Student: How does a nanobody grip a surface that mixes acidic side chains, small polar groups and patches of leucine? The target is a bacterial head decoration protein.

Target sequence: MAFLDDAVLDSGLSALTGISSPVLHICSAEPTSRSEALSLSLGNKTGITIGSPGDRTGGGRKVTISAITDGEVTATDEATSWAIIDDSKLWAANDLSAPQNVTDGNTFTLPAFDIGIPDPA

Starting nanobody: QLQLQESGPGLVKPSETLSLTCTVSGGSSSIRYAYWGWIRQPPGKGLEWIGHIIDSETTTYNPSLENRVTISVDTSKNQFSLKLSSVTAADTAVYYCARVRSSSSGELYFDVRGQGTLVTVSS

Folding the sequences together gives this model.
């Protein structure tokens, strides 16, 4: 069984906690670049909170994105994905646990969720 | 609701610069986190993509126009603009500003656009 100390995994996760102005976007499809995150965006929340690294259920380490209760919806469609960006890059993206229909002019909510690095296989 | 409005002169002389402004209201408070573009429709012809700007900085232009076109954003006024230099009669068209989005298959499209403004290039 392979071994990596928590400090190695946490160094990777610290790149996320170190983002100076993180913005979360909800998107109609999973983006693979920052420009895609913007063109697929249905809404955003600036100034999201990314918690410090902690133990991941099932092994490895993770950070937790705090719940969003007041995200701004900017286009009407079905949100299927989320993306975290800053001024220069796409840091992370994945599918939402459940798609949600959003309407321009409304708000969106997301429960807290984790971004993890599993232990090595 | 997002609303876009074109403004600028309706008449431009040949060889001069066409300059239009699009005012963005009613939608997202940050023009910076969106994708904006310009299109035009010459009389009796179809729509022609001019270019677009993302994140207030990165521009992509129609290759046939790229040496004459500049698109920029003024985030403090929630506006973006089009400048097209060295115009000729061929540049007479209805000009529209728009928000650009992509489909899930990656094709770009304009999901919201302004009413359009006619710009005539004439002596």
């Amino acid at each position: 069984m392979a071994f990596l100390d928590d400090a190695v995994l946490d160094s990777g996760l610290s790149a996320l906690t170190g983002i100076s102005s993180p913005v979360l976007h909800i998107c109609s499809a999973e983006p693979t670049s920052r420009s895609e995150a913007l063109s697929l965006s249905l809404g955003n929340k600036t100034g999201i909170t990314i918690g410090s690294p902690g133990d991941r259920t099932g092994g490895g380490r993770k950070v937790t994105i705090s719940a969003i209760t007041d995200g701004e919806v900017t286009a009407t469609d079905e949100a299927t994905s989320w993306a975290i960006i800053d001024d220069s890059k796409l840091w992370a993206a994945n599918d939402l646990s459940a798609p949600q229909n959003v309407t321009d002019g409304n708000t969106f909510t997301l429960p807290a969720f984790d971004i993890g690095i599993p232990d090595p296989a | 609701q997002l609303q876009l409005q074109e403004s600028g002169p309706g008449l431009v002389k040949p060889s001069e610069t066409l300059s239009l402004t699009c005012t963005v209201s009613g939608g997202s408070s940050s023009i910076r986190y969106a994708y904006w573009g310009w299109i035009r429709q010459p009389p009796g012809k179809g729509l022609e993509w001019i270019g677009h700007i993302i994140d207030s900085e990165t521009t992509t232009y129609n290759p046939s126009l790229e040496n004459r076109v500049t698109i920029s954003v003024d985030t403090s006024k929630n506006q973006f603009s089009l400048k097209l230099s060295s115009v000729t009669a061929a540049d007479t068209a209805v000009y529209y500003c728009a928000r650009v989005r992509s489909s899930s298959s990656g094709e770009l499209y304009f999901d919201v656009r302004g009413q359009g403004t006619l710009v005539t290039v004439s002596s």

Tutor: It needs to cover the greasy parts while replacing the hydrogen bonds that polar groups make with water. All structures and binding effects here come from modelling complexes and scoring their interfaces, not from measurement. Numbering is sequential along each chain, rather than by antibody convention. Swaps are made in the baseline, the best binder so far.

Student: What does Ser30Ala/Arg32Ser/Thr60Tyr/Ser102Ala do?

Tutor: It is predicted to weaken binding and is dropped. It removes binder Arg32's salt bridge to target Asp87 and the binder Ser102 hydroxyl that bonds to target Ser39. The mutant cannot be placed reliably, and no single swap can be blamed.

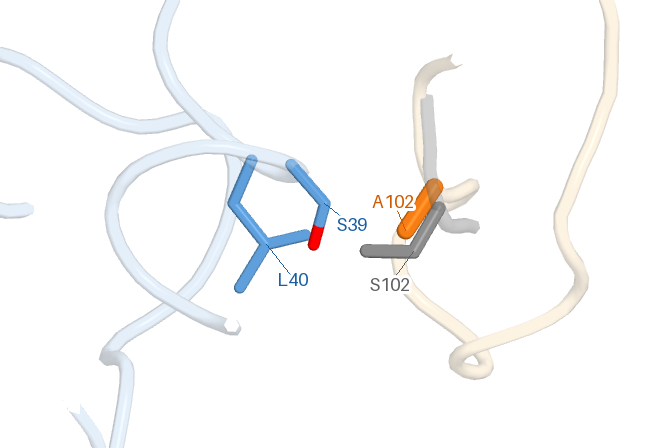
Ser102Ala is shown with the old side chain gray, the new one orange, and target Ser39 and Leu40 blue. These views use one predicted model apiece and draw its polar contacts as dashes; only those that persist from model to model count as bonds in the text.

Student: And Arg99Asn, in CDR3?

Tutor: It scores below the baseline. The arginine hydrogen-bonds to the backbone of target Thr74. Asparagine may be too short to reach, though this complex is uncertain.

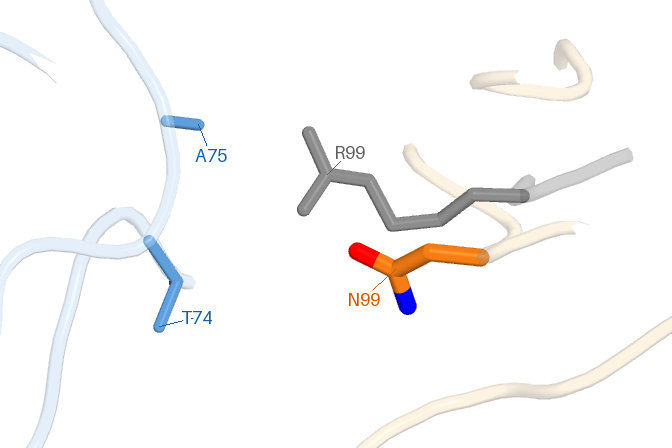
Arg99Asn is shown with target Thr74 and Ala75.

Student: What about Tyr35Ser, in CDR1?

Tutor: It is predicted to be neutral and is not kept. The ring rests against target Ser39, which serine only grazes, so that packing seems dispensable.

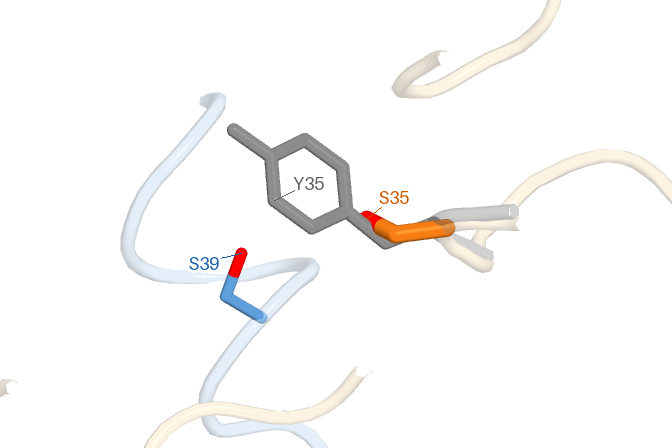
Tyr35Ser appears with target Ser39.

Student: Gly106Arg, in CDR3?

Tutor: That is predicted to strengthen binding and becomes the baseline. Glycine has no lasting contact, whereas arginine forms a salt bridge with target Glu36, bonds to the target's Glu30 backbone and lies against its Leu40. A long, positive side chain apparently suits acid and hydrocarbon sitting together.

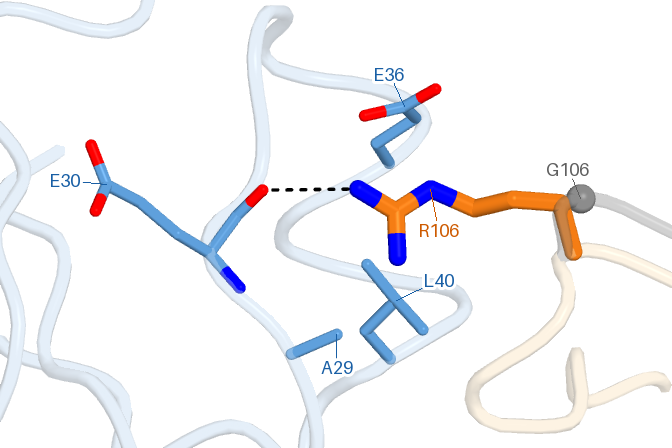
Gly106Arg is shown with target Glu30, Glu36 and Leu40.

Student: How does Tyr35Ser/Ile54Tyr/Ser102Ala/Ser104Arg fare?

Tutor: It scores above the baseline, and all four swaps carry forward. Where serine hardly reached the target, binder Arg104 meets target Ser28, pairs with target Asp77 and bonds to the target's Glu78 backbone. Binder Tyr54, like isoleucine, covers target Ser35 and Leu38. Binder Ala102 loses a hydroxyl bond but keeps its backbone bond to target Ser39, which binder Ser35 no longer contacts. The added charge pair may explain the gain, but it is not isolated.

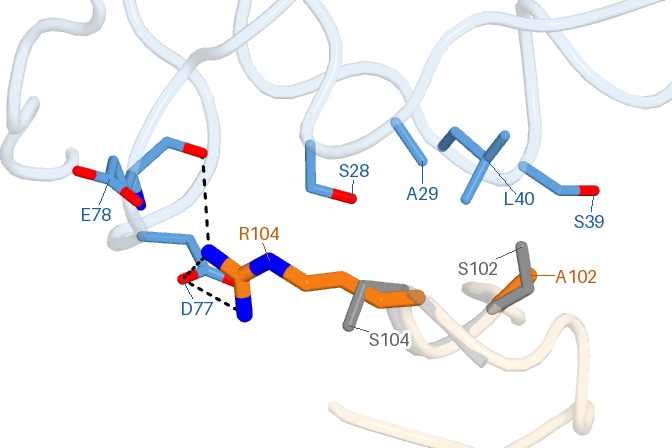
Ser102Ala/Ser104Arg appears with target Ser28, Ser39, Asp77 and Glu78.

Student: Ser28Thr/Ser103Met/Arg104Asn?

Tutor: By the model, this mutant is far less likely to bind. In the baseline, binder Ser28 hydrogen-bonds to target Glu72, and binder Ser103 just brushes target Leu40. Asparagine cannot replace binder Arg104's salt bridge, a plausible cost, but there is no dependable structure to separate the effects.

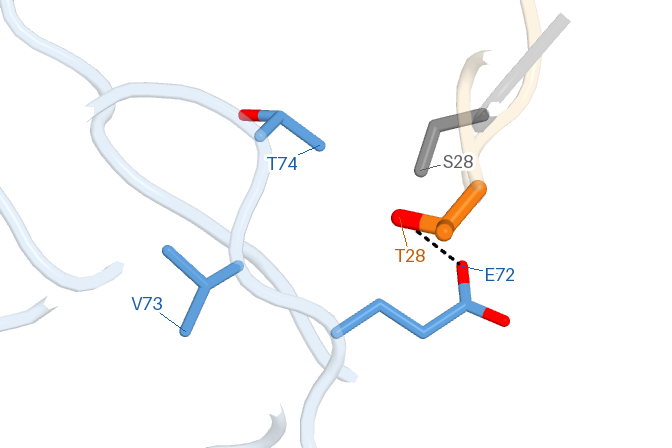
Ser28Thr is shown with target Glu72, Val73 and Thr74.

Student: What happens with Arg99Thr?

Tutor: It is predicted to be strongly deleterious. The bond to target Thr74 disappears, as does binder Arg101's bond to the backbone of target Leu40. Threonine can donate a hydrogen bond but probably lacks the reach.

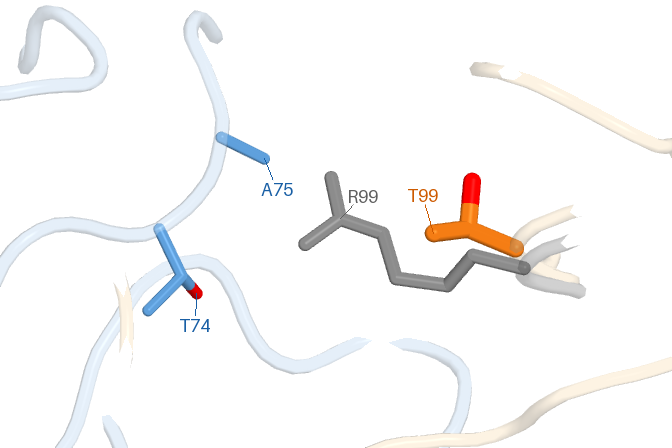
Arg99Thr appears with target Thr74 and Ala75.

Student: And Tyr33Leu, in CDR1?

Tutor: This swap is predicted to be beneficial and is kept. Both side chains touch target Val23 and Thr46, but leucine trades target His25 and Leu38 for target Asn44. A smaller, branched hydrophobe may fit these strands better than a flat ring.

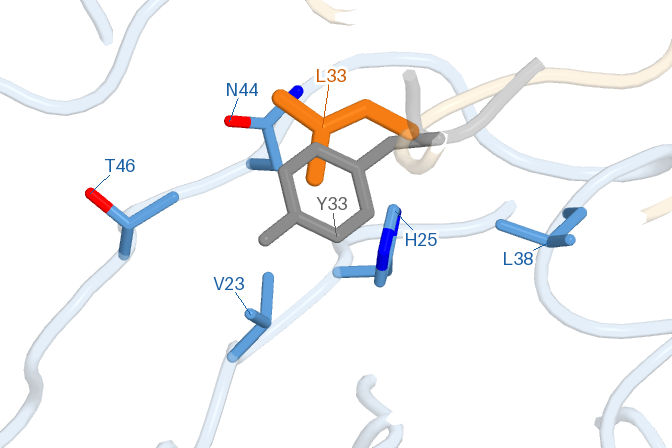
Tyr33Leu is shown with target Val23, His25, Leu38, Asn44 and Thr46.

Student: Arg99Ser?

Tutor: It scores far below the baseline. The bond to target Thr74 is lost again, and binder Leu33 loses contact with target Asn44 and Thr46. This suggests the arginine also helps seat neighboring loops.

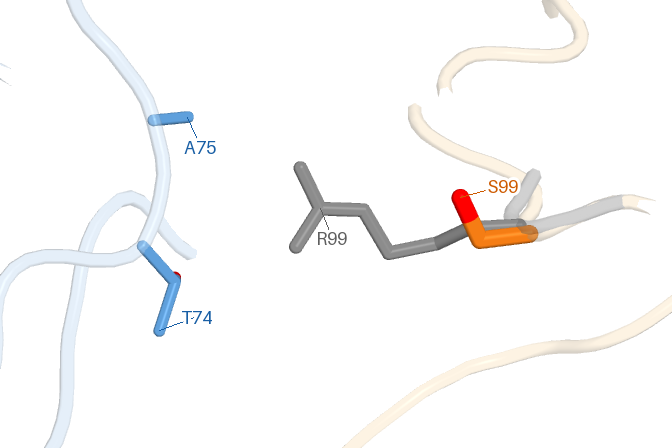
Arg99Ser appears with target Thr74 and Ala75.

Student: What about Glu57Arg/Thr58Asp/Phe110Tyr?

Tutor: The model makes it more likely to bind, so it becomes the baseline. In CDR2, Arg57 gains a hydrogen bond to the backbone of target Asp87, and Asp58 skims target Ser35. Binder position 110 stays out of contact. Replacing a negative charge with a positive one near an aspartate could help, though the credit belongs to the group.

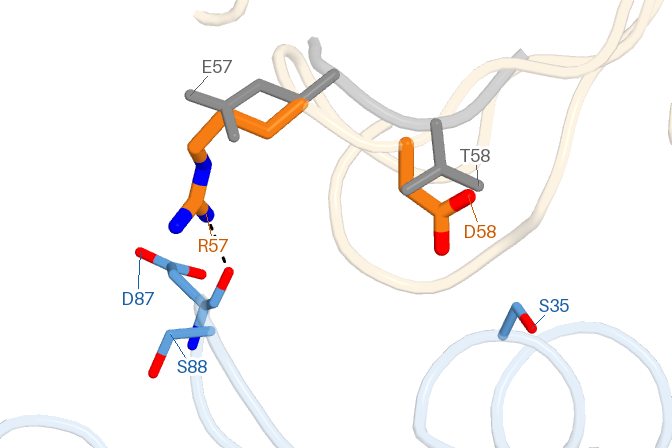
Glu57Arg/Thr58Asp is shown with target Ser35, Asp87 and Ser88.

Student: Ser35Ala/Thr59Ile/Leu108Tyr/Tyr109Phe?

Tutor: Together they are predicted to strengthen binding and carry forward. The contacts do not explain why. Binder Ser35, by now bonded to the backbone of target Ser39, gives way to an alanine that grazes target Leu38. Binder Tyr108 hardly meets target Ser39, and the other two swaps make no stable contact. Binder Arg101 even loses its bond to target Ser41.

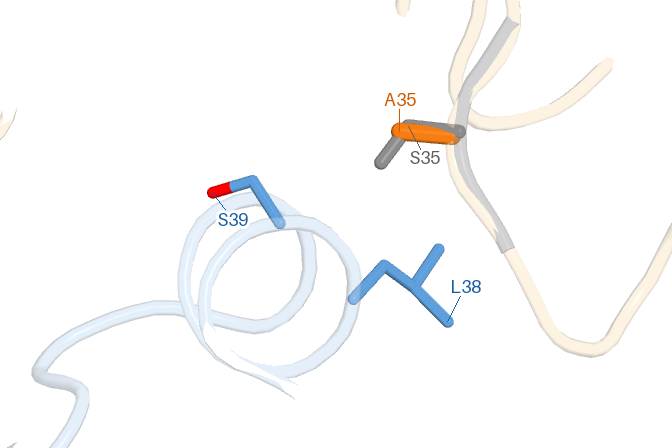
Ser35Ala appears with target Leu38 and Ser39.

Student: Does Gly27Val, in CDR1, matter?

Tutor: It scores about level with the baseline, so glycine stays. Valine only brushes target Glu72, presumably burying too little surface to count.

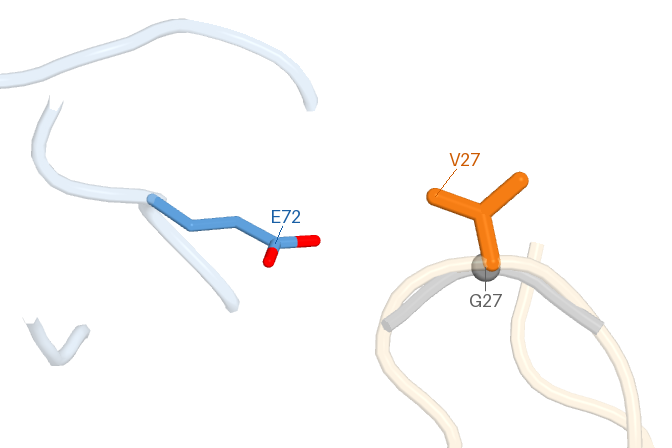
Gly27Val is shown with target Glu72.

Student: Gly27Asp/Arg99Tyr/Ala102Asn?

Tutor: That mutant is predicted to be deleterious. Binder Asn102 adds a hydrogen bond to target Ser39, but binder Tyr99 loses the one to target Thr74, and binder Asp27 finds no partner. Binder Arg104 loses its salt bridge, now with target Glu78. Like charges also approach: binder Asp55 nears target Asp87, and binder Arg57 nears target Arg34. These costs may outweigh the added bond.

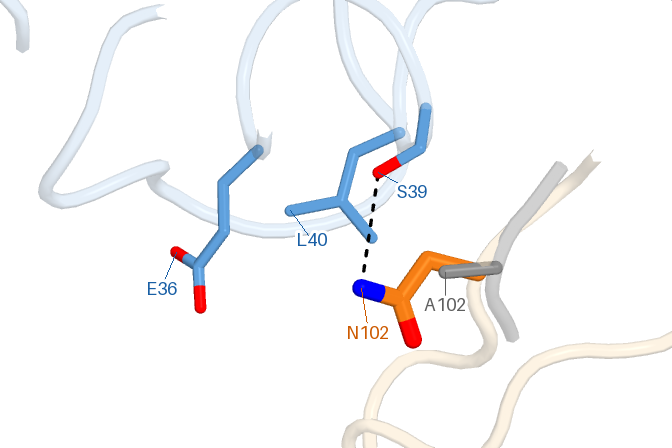
Ala102Asn appears with target Glu36, Ser39 and Leu40.

Student: How about Leu33Gly/Tyr54His/Ala102Leu/Tyr108Arg?

Tutor: It is predicted to weaken binding greatly. Glycine gives up the packing against target Val23, Asn44 and Thr46. Binder His54 gains a bond to target Ser39, and binder Leu102 spreads onto target Glu36 and Leu40, while binder Arg108 engages nothing steadily. Losing the CDR1 leucine is a plausible cause, though the other swaps could contribute.

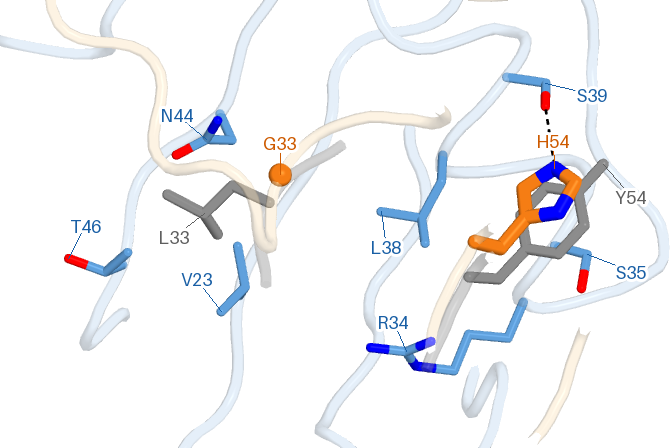
Leu33Gly/Tyr54His is shown with target Val23, Ser35, Leu38, Ser39, Asn44 and Thr46.

Student: Leu33Gln/Ala35Met/Arg101Gln/Ala102Tyr?

Tutor: This one scores far below the baseline. It makes binder position 33 polar, removes the arginine lying against target Ala75, and enlarges two alanines beside the target's helix. Crowding is possible, but the model settles on no trustworthy arrangement.

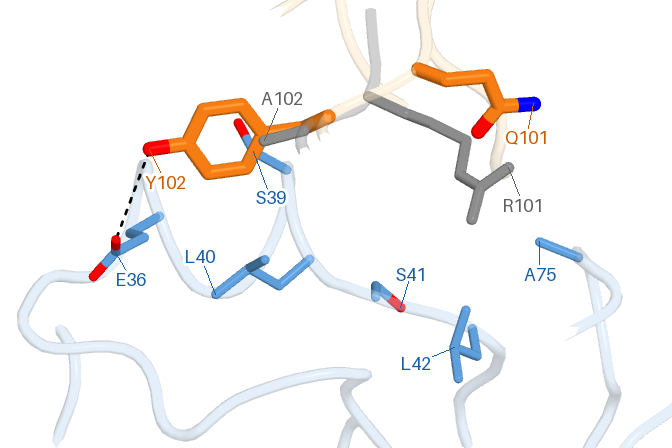
Arg101Gln/Ala102Tyr appears with target Ser39, Leu40 and Ala75.

Student: And Arg32Tyr, in CDR1?

Tutor: It is predicted to be neutral, so arginine stays. The salt bridge to target Asp87 gives way to glancing contacts with target Arg34, Leu38 and Thr46, while binder Ala35 settles against target Leu38. Either these compensate or the bridge contributes little.

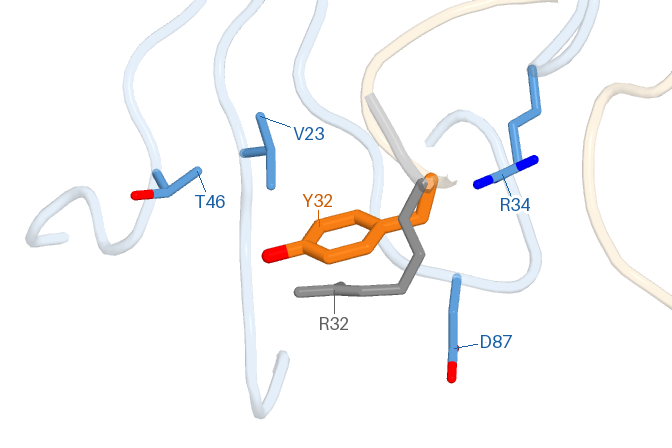
Arg32Tyr is shown with target Arg34, Thr46 and Asp87.

Student: Which design comes out best overall?

Tutor: The baseline carrying Tyr33Leu/Tyr35Ala/Ile54Tyr/Glu57Arg/Thr58Asp/Thr59Ile/Ser102Ala/Ser104Arg/Gly106Arg/Leu108Tyr/Tyr109Phe/Phe110Tyr. It scores far above the start, with a confidently predicted interface.

Its sequence is: QLQLQESGPGLVKPSETLSLTCTVSGGSSSIRLAAWGWIRQPPGKGLEWIGHIYDSRDITYNPSLENRVTISVDTSKNQFSLKLSSVTAADTAVYYCARVRASRSREYFYDVRGQGTLVTVSS

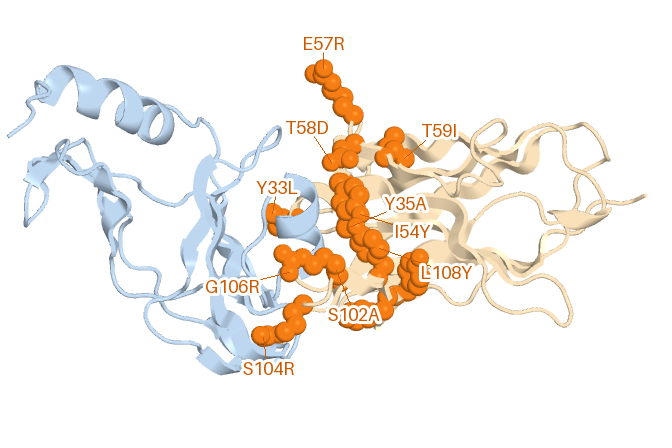
The final complex has the target pale blue, the binder pale orange, and side chains that differ from the start as orange spheres.

Student: So what does this target want from a binder?

Tutor: The predictions favor CDR3 arginines that reach backbone groups and acids: Arg99 to target Thr74, Arg106 to target Glu30 and Glu36, and Arg104 to target Ser28 and Glu78. They also favor a compact hydrophobe, binder Leu33, against target Val23, Asn44 and Thr46. Single swaps support positions 33, 99 and 106, while the case for 104 rests on combinations.

Along the target's helix, the favored design packs binder Tyr54 against target Ser35 and Leu38, pairs binder Asp55 with target Arg34, and joins the backbone of small binder Ala102 to that of target Ser39. Elsewhere, binder Ser28 offers a hydrogen bond to target Glu72. Binder positions 27, 32 and 35 tolerate some change.

Above all, the predictions argue against replacing binder Arg99. More tentatively, they disfavor glycine or glutamine at binder position 33, bulky side chains at 102, and bringing like charges together across the interface.